Mutating a nanobody against an MmcQ/YjbR family protein

The target is the MmcQ/YjbR family DNA-binding protein from Humibacillus sp. DSM 29435.

Target sequence: MKLDQVTEHLSALEGVHQREQGGLLRWTVRGRLVARQLDDDALVIRSGFTEREALIAEHPETFTVAPRFEAHMMVVVELGSASSAAVRGALDAAWSLQTQGRA

Starting nanobody: QVQLVESGGGSVQAGGSLRLSCAASGYTSSIATMAWFRQAPGKGDERVAVIKRSNGYTNYADSVKGRFTISQDNAKNTVYLQMNSLKPEDTALYYCASVYENSEYPEDTNWGQGTQVTVSS

A model of the two together, with the target as the first chain:
């Protein structure tokens, strides 16, 4: 999946704002992070812990979590190996998580 | 910022129980999540349990499900890990971690120093 496809998907979600910080893109809704670039080839997506474990189990080539992220509700996506359907689903879930109050 | 102090570690026979505590101090009002991690000798870190402070949601590593319980006492800014039916493979240094609600970067994690748990067969 390419970054332009990520940008297109996120721009269609209600209330999502794209910003650039330090040469990397980030997307927020209601001031809360939905996703950000980790580098040119990877994203961090906001993800609940149960969802993250399921994503990694089903798509281990696409979703990972390094030890430094394991206390955060986040998952890492490698765009070059990514299933577009799985990534779109994870982005939608991140939007839902960040729009449902403080959770 | 936030300081985390673990306690309750020690030595116990297999099948025994221990209760770990992690007391948070400093700027605790924005903490969203607290977690227990462990590092066994020669192994990488494992997230053992996590609790979301706002609603009490918990999640556990498969290796500890049904044996370990994370809980919170928000009046004391403390989380607990009740460890039952302990096994030798539970031997590790146990860490507490906290994450602010709007944290976006892993370097924003607050770590405790850890407490040693040793389970003898």
């Amino acid at each position: 999946m390419k970054l332009d496809q990520v940008t297109e998907h996120l721009s269609a979600l209600e209330g999502v704002h794209q910003r650039e910080q330090g040469g990397l893109l980030r997307w927020t809704v209601r001031g809360r992070l939905v996703a950000r670039q980790l580098d040119d080839d990877a994203l961090v997506i906001r993800s609940g812990f149960t969802e993250r474990e399921a994503l990694i189990a089903e798509h281990p080539e696409t979703f990972t979590v390094a030890p430094r992220f394991e206390a955060h509700m986040m998952v890492v996506v490698e765009l070059g190996s990514a299933s577009s359907a799985a990534v779109r689903g994870a982005l939608d879930a991140a939007w839902s998580l960040q729009t449902q109050g403080r959770a | 910022q936030v300081q985390l102090v673990e306690s309750g570690g020690g030595s116990v026979q297999a099948g025994g129980s221990l209760r770990l505590s992690c007391a948070a101090s400093g700027y605790t009002s924005s903490i969203a999540t607290m977690a227990w991690f462990r590092q066994a000798p020669g192994k990488g870190d494992e997230r053992v349990a996590v609790i979301k402070r706002s609603n009490g949601y918990t999640n556990y590593a498969d290796s500890v499900k049904g044996r370990f319980t994370i809980s919170q006492d928000n009046a004391k800014n403390t989380v607990y890990l009740q460890m039952n039916s302990l096994k030798p493979e539970d031997t590790a240094l146990y860490y507490c971690a906290s994450v602010y609600e709007n944290s976006e970067y892993p370097e924003d994690t607050n770590w405790g120093q850890g407490t040693q748990v040793t389970v003898s067969s």

All structures and outcomes here are computed predictions, and none has been checked by experiment.

What does N59V+Y105W, in the binder's CDR2 and CDR3 loops, do to the starting design?

Prediction: Computed binding is about unchanged. Val59 meets target Phe49, where Asn59 had no steady partner. Trp105 still lies against target Arg36 but loses the tyrosine's backbone hydrogen bond to target His72. Gain and loss may cancel, and the start remains the incumbent, the best design so far.

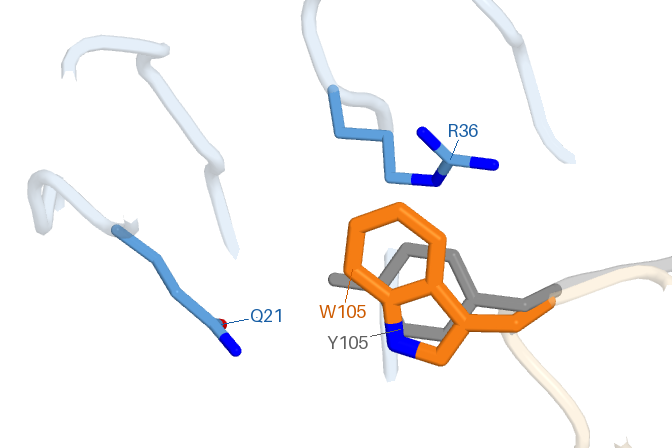
Y105W is shown by target Gln21 and Arg36, with the old side chain gray, the new one orange and target residues blue. Each close-up shows one of several predicted models, with close polar atoms joined by dashes; the description keeps to bonds found in a majority of the models.

What if Y105W is paired with a different CDR2 mutation, as V50R+Y105W?

Prediction: Computed binding goes down. Binder Val50 rested on target Phe49, and the variant cannot be placed reliably. Since Trp105 was tolerated before, a long, charged arginine beside that aromatic ring is the likelier problem.

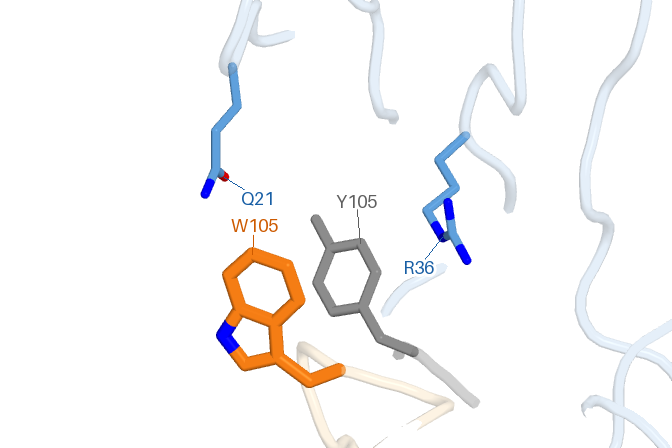
Y105W is laid onto the incumbent's pose near target Gln21 and Arg36.

How does T33F in CDR1 fare?

Prediction: There is little change in computed binding. Phe33 keeps the threonine's contact with target Phe49 and reaches target Met73, but binder Tyr105 loses its backbone bond to target His72, perhaps offsetting the extra packing.

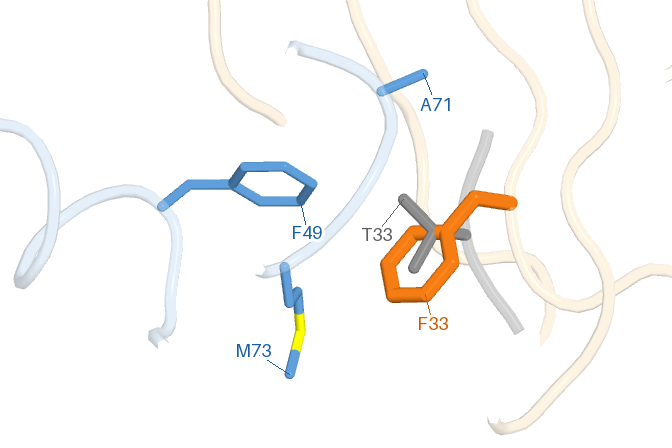
T33F appears with target Phe49, Ala71 and Met73.

What follows from P106M+T109Y in CDR3?

Prediction: Modelled binding is reduced. Pro106 sat against target Arg68 and Phe69, and Thr109 hydrogen-bonded to target His72. The new contacts are uncertain, but losing proline's rigidity or adding tyrosine's bulk could disturb the loop.

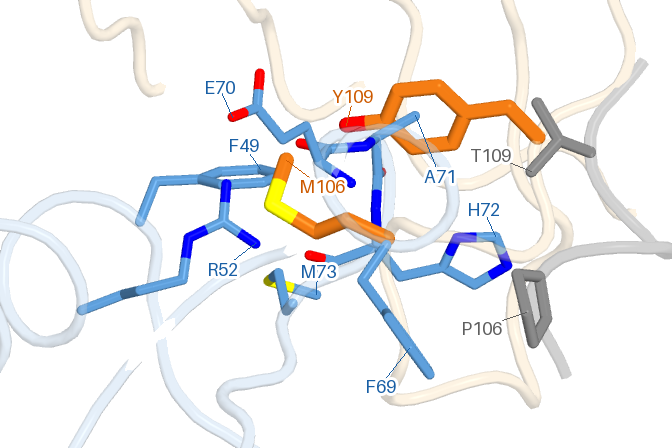
P106M+T109Y is overlaid on the incumbent's pose near target Phe69, Glu70 and His72.

How does N59F+S103M, spanning CDR2 and CDR3, compare?

Prediction: Computed binding drops sharply, and no dependable pose emerges. Asn59 had no steady contact, whereas Ser103 made a backbone hydrogen bond to target Arg46 and another hydrogen bond to target His72. Methionine may suit that polar site poorly, though Phe59 could also contribute.

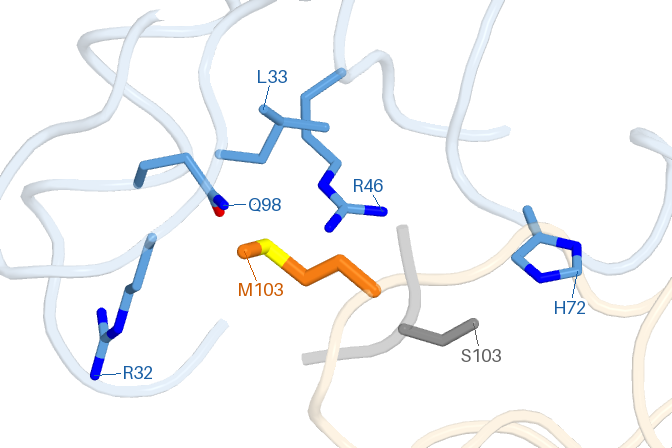
S103M is placed on the incumbent's pose near target Arg32, Arg46 and His72.

What about N59T+S103F at the same positions?

Prediction: Computed binding again goes far down, with the new contacts unresolved. Threonine is a mild replacement for Asn59, so suspicion falls on the nonpolar Phe103 beside target Arg46 and His72.

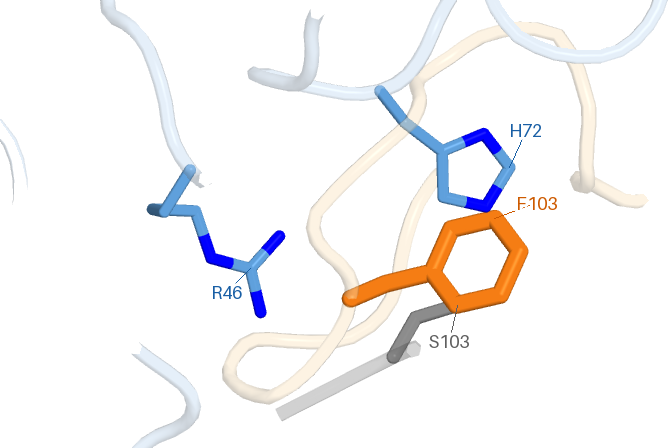
S103F is superimposed on the incumbent's pose beside target Arg46 and His72.

What is the effect of V99L+Y105F in CDR3?

Prediction: Modelled binding is reduced. Val99 fitted against target Ala71 and His72, while Tyr105 engaged target Arg36 and His72. Leucine may crowd its site, or the tyrosine hydroxyl may matter, but the variant's pose is too uncertain to say.

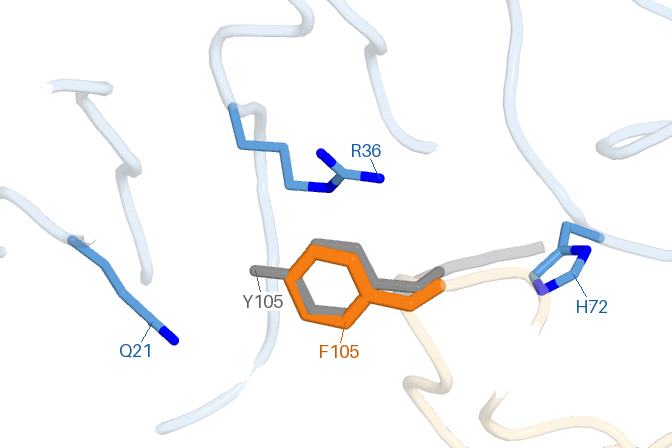
Y105F is drawn with target Gln21, Arg36 and His72.

What does N55D in CDR2 do?

Prediction: Computed binding goes up, and this variant becomes the incumbent. Neither Asn55 nor Asp55 steadily touches the target, so direct contacts do not explain the gain. Elsewhere, binder Arg47 is no longer close to target Arg52, possibly easing repulsion, while binder Tyr105 loses its backbone bond to target His72.

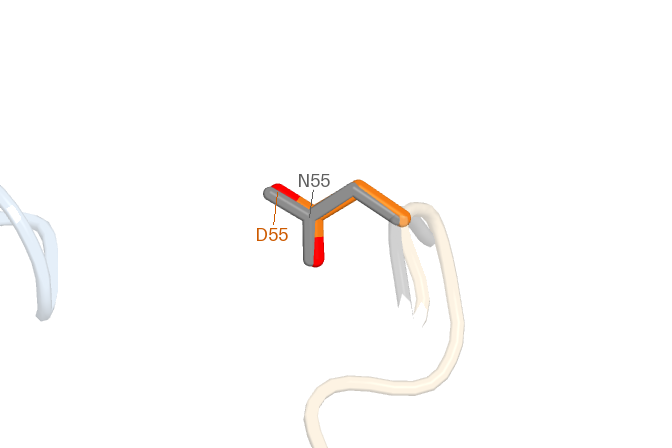
N55D is shown with the old binder laid onto the new pose and no target residue near enough to draw.

With Asp55 carried forward, how does V99A+S103W in CDR3 fare?

Prediction: Modelled binding is greatly reduced, and the pose is unreliable. Alanine may underfill valine's place by target Ala71 and His72, while tryptophan may disrupt the hydrogen bonding that serine provided.

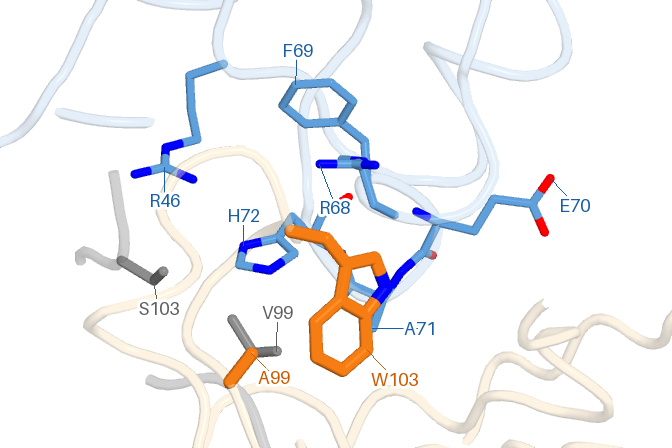
V99A+S103W is laid onto the incumbent's pose near target Arg46, Ala71 and His72.

What happens with Y57L in CDR2?

Prediction: Computed binding holds about level, so the incumbent stays. Tyr57 lay against target Phe49 and Glu53 and hydrogen-bonded to the latter, whereas Leu57 only grazes target Thr50. Among other shifts, binder Asn59 now meets Phe49, which may compensate.

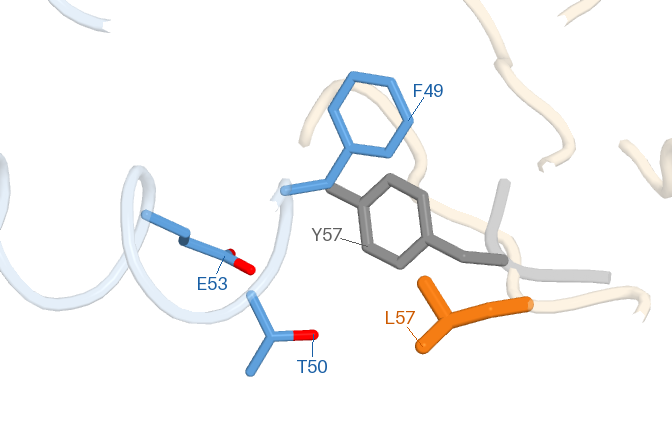
Y57L appears beside target Phe49, Thr50 and Glu53.

And if a CDR1 mutation joins it, giving T33I+Y57L?

Prediction: Modelled binding is improved, and both mutations are kept. Ile33 touches target Phe49 and Met73, where Thr33 touched Phe49 and hydrogen-bonded to the backbone of target Ala71. Leu57 has no steady partner. Binder Glu101 gains a salt bridge to target Arg32, while binder Arg47 loses one to target Glu70. Because Y57L alone was neutral, T33I appears responsible, at least alongside Leu57. Phe33 reached the same hydrophobic pair without benefit, so shape probably matters.

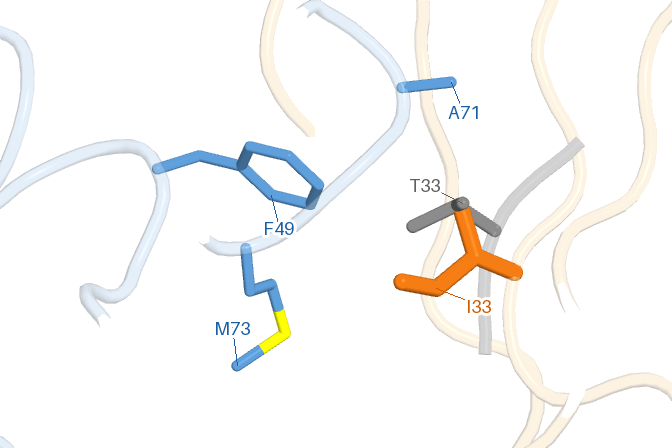
T33I is shown with target Phe49, Ala71 and Met73.

How does this incumbent respond to V99Y in CDR3?

Prediction: Computed binding falls steeply. Valine nestled against target Ala71 and His72, and the tyrosine variant has no trustworthy placement. This single mutation suggests there is little room for a large ring.

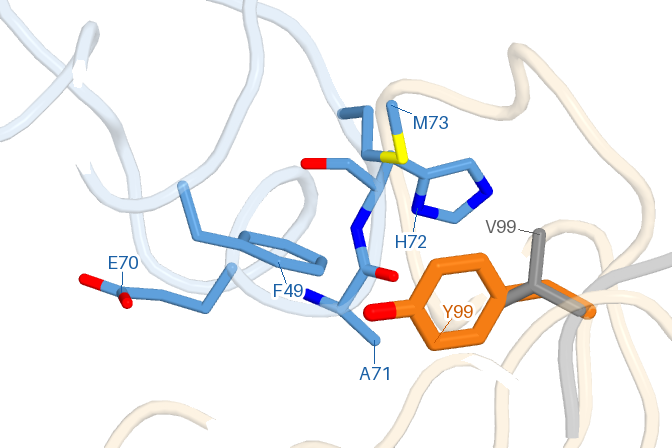
V99Y is overlaid on the incumbent's pose among target Phe49, Ala71, His72 and Met73.

What comes of K52L+S103K, in CDR2 and CDR3?

Prediction: Computed binding goes up, making a new incumbent. Leu52 keeps the lysine's contact with target Met73 while removing a positive charge near target Arg102, plausibly relieving repulsion. Lys103 retains the backbone bond to target Arg46 but loses serine's bond to target His72. Neither mutation can be credited alone, but position 103 evidently accepts a long side chain with a charged tip.

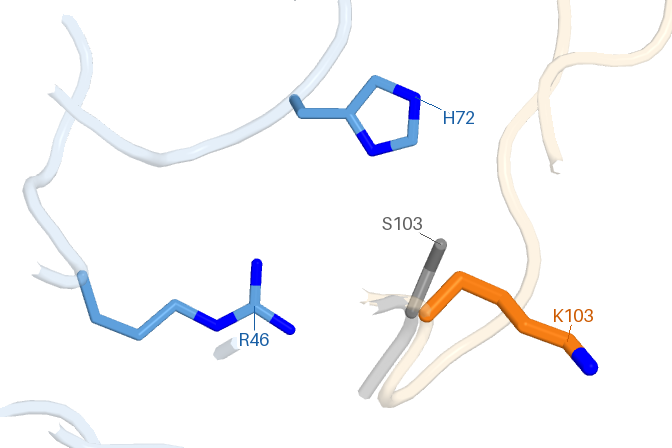
S103K is drawn beside target Arg46 and His72.

Where does N102E+Y105S in CDR3 lead?

Prediction: Modelled binding is reduced. Glu102 trades asparagine's hydrogen bond to the backbone of target Gly31 for salt bridges with target Arg32 and Arg102. Ser105 keeps the backbone bond to target His72 but no longer covers target Arg36, a loss that may outweigh the new charge pairs.

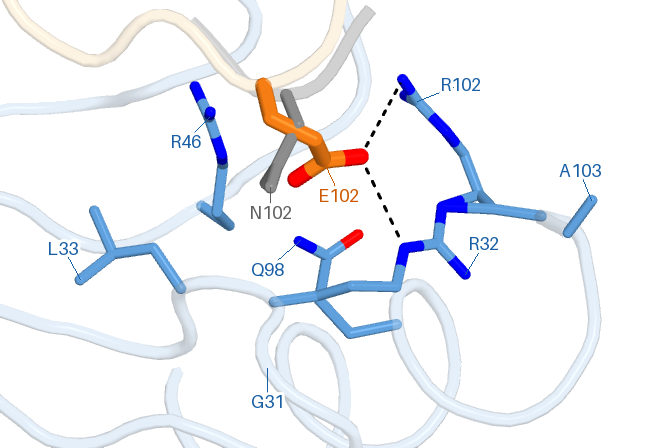
N102E appears near target Gly31, Arg32 and Arg102.

What if N102E instead accompanies a CDR2 reversion, as D55N+N102E?

Prediction: Computed binding is essentially unchanged, and the incumbent stands. Asn55 gives up the salt bridge that Asp55 by now makes with target Arg102, and Glu102 touches target Arg32 without bridging to it. This points toward Ser105 as the previous variant's liability, without isolating it.

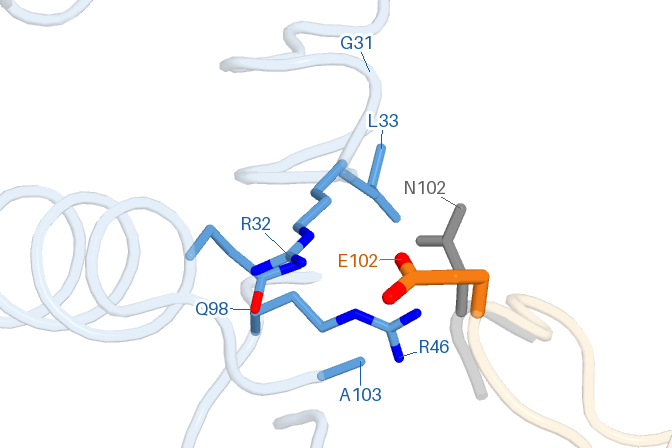
N102E is shown near target Gly31, Arg32 and Arg46.

How does K103L+Y105W in CDR3 compare?

Prediction: Computed binding goes down. Leu103 loses the backbone bond and only brushes target Arg46. Trp105 lies on target Leu38, abandoning the tyrosine's contacts with target Arg36 and His72. Binder Ile33 also leaves target Phe49, and binder Lys65 loses a salt bridge to target Glu53, suggesting a wider shift.

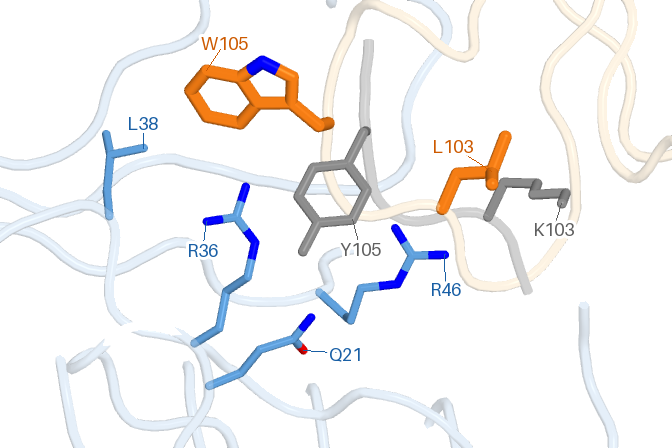
K103L+Y105W is drawn with target Gln21, Arg36, Leu38 and Arg46.

What does Y100D+T109V in CDR3 do?

Prediction: Modelled binding is improved, and both mutations are kept. Position 100 has no steady contact before or after, and Val109 scarcely reaches target His72, to which Thr109 hydrogen-bonded. The benefit may be indirect: binder Ser54 gains a hydrogen bond and binder Glu101 a salt bridge to target Arg102, while binder Asn102 gains a backbone bond to target Arg46. Some packing on target Met73 and His72 is lost.

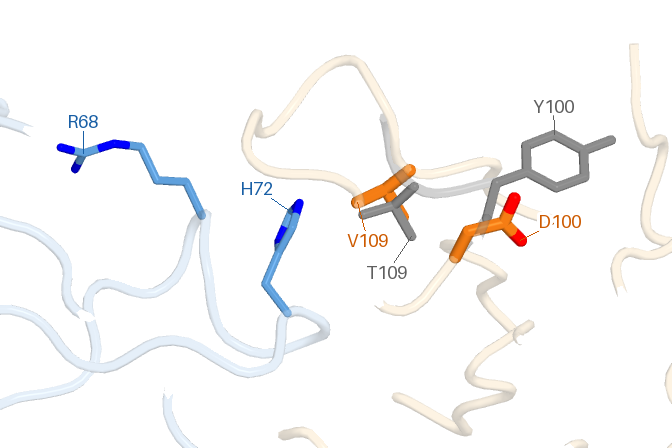
Y100D+T109V appears with target Arg68 and His72.

The best design overall is T33I+K52L+N55D+Y57L+Y100D+S103K+T109V, with a confidently modelled interface and predicted binding greatly improved over the start.

Final sequence: QVQLVESGGGSVQAGGSLRLSCAASGYTSSIAIMAWFRQAPGKGDERVAVILRSDGLTNYADSVKGRFTISQDNAKNTVYLQMNSLKPEDTALYYCASVDENKEYPEDVNWGQGTQVTVSS

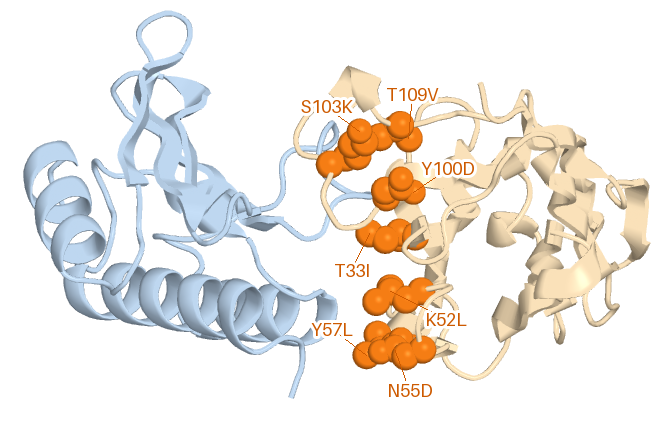
The whole final complex shows the target in pale blue and the binder in pale orange, with side chains that differ from the start as orange spheres.

Against this target, the predictions favor aliphatic side chains around its Phe49, supplied by binder Ile33, Val50 and Leu52, with Ile33 also reaching target Met73. The target loop from Arg68 to Ala71 is met by the binder's aromatic framework residue Phe37, compact Val99 and rigid Pro106.

They also favor acidic and polar partners for the target's arginines. Binder Ser54, Asp55 and Glu101 surround target Arg102, and binder Glu104 pairs with target Arg26 and Arg36. Binder Asn102 and Lys103 make backbone bonds to target Arg46, while binder Tyr105 lays its ring against target Arg36.

The clearest thing to avoid is a large ring at binder position 99. On the weaker evidence of paired mutations, the predictions also disfavor hydrophobic residues at binder position 103, positive charge at 50 or 52, a small side chain at 105 and replacement of Pro106.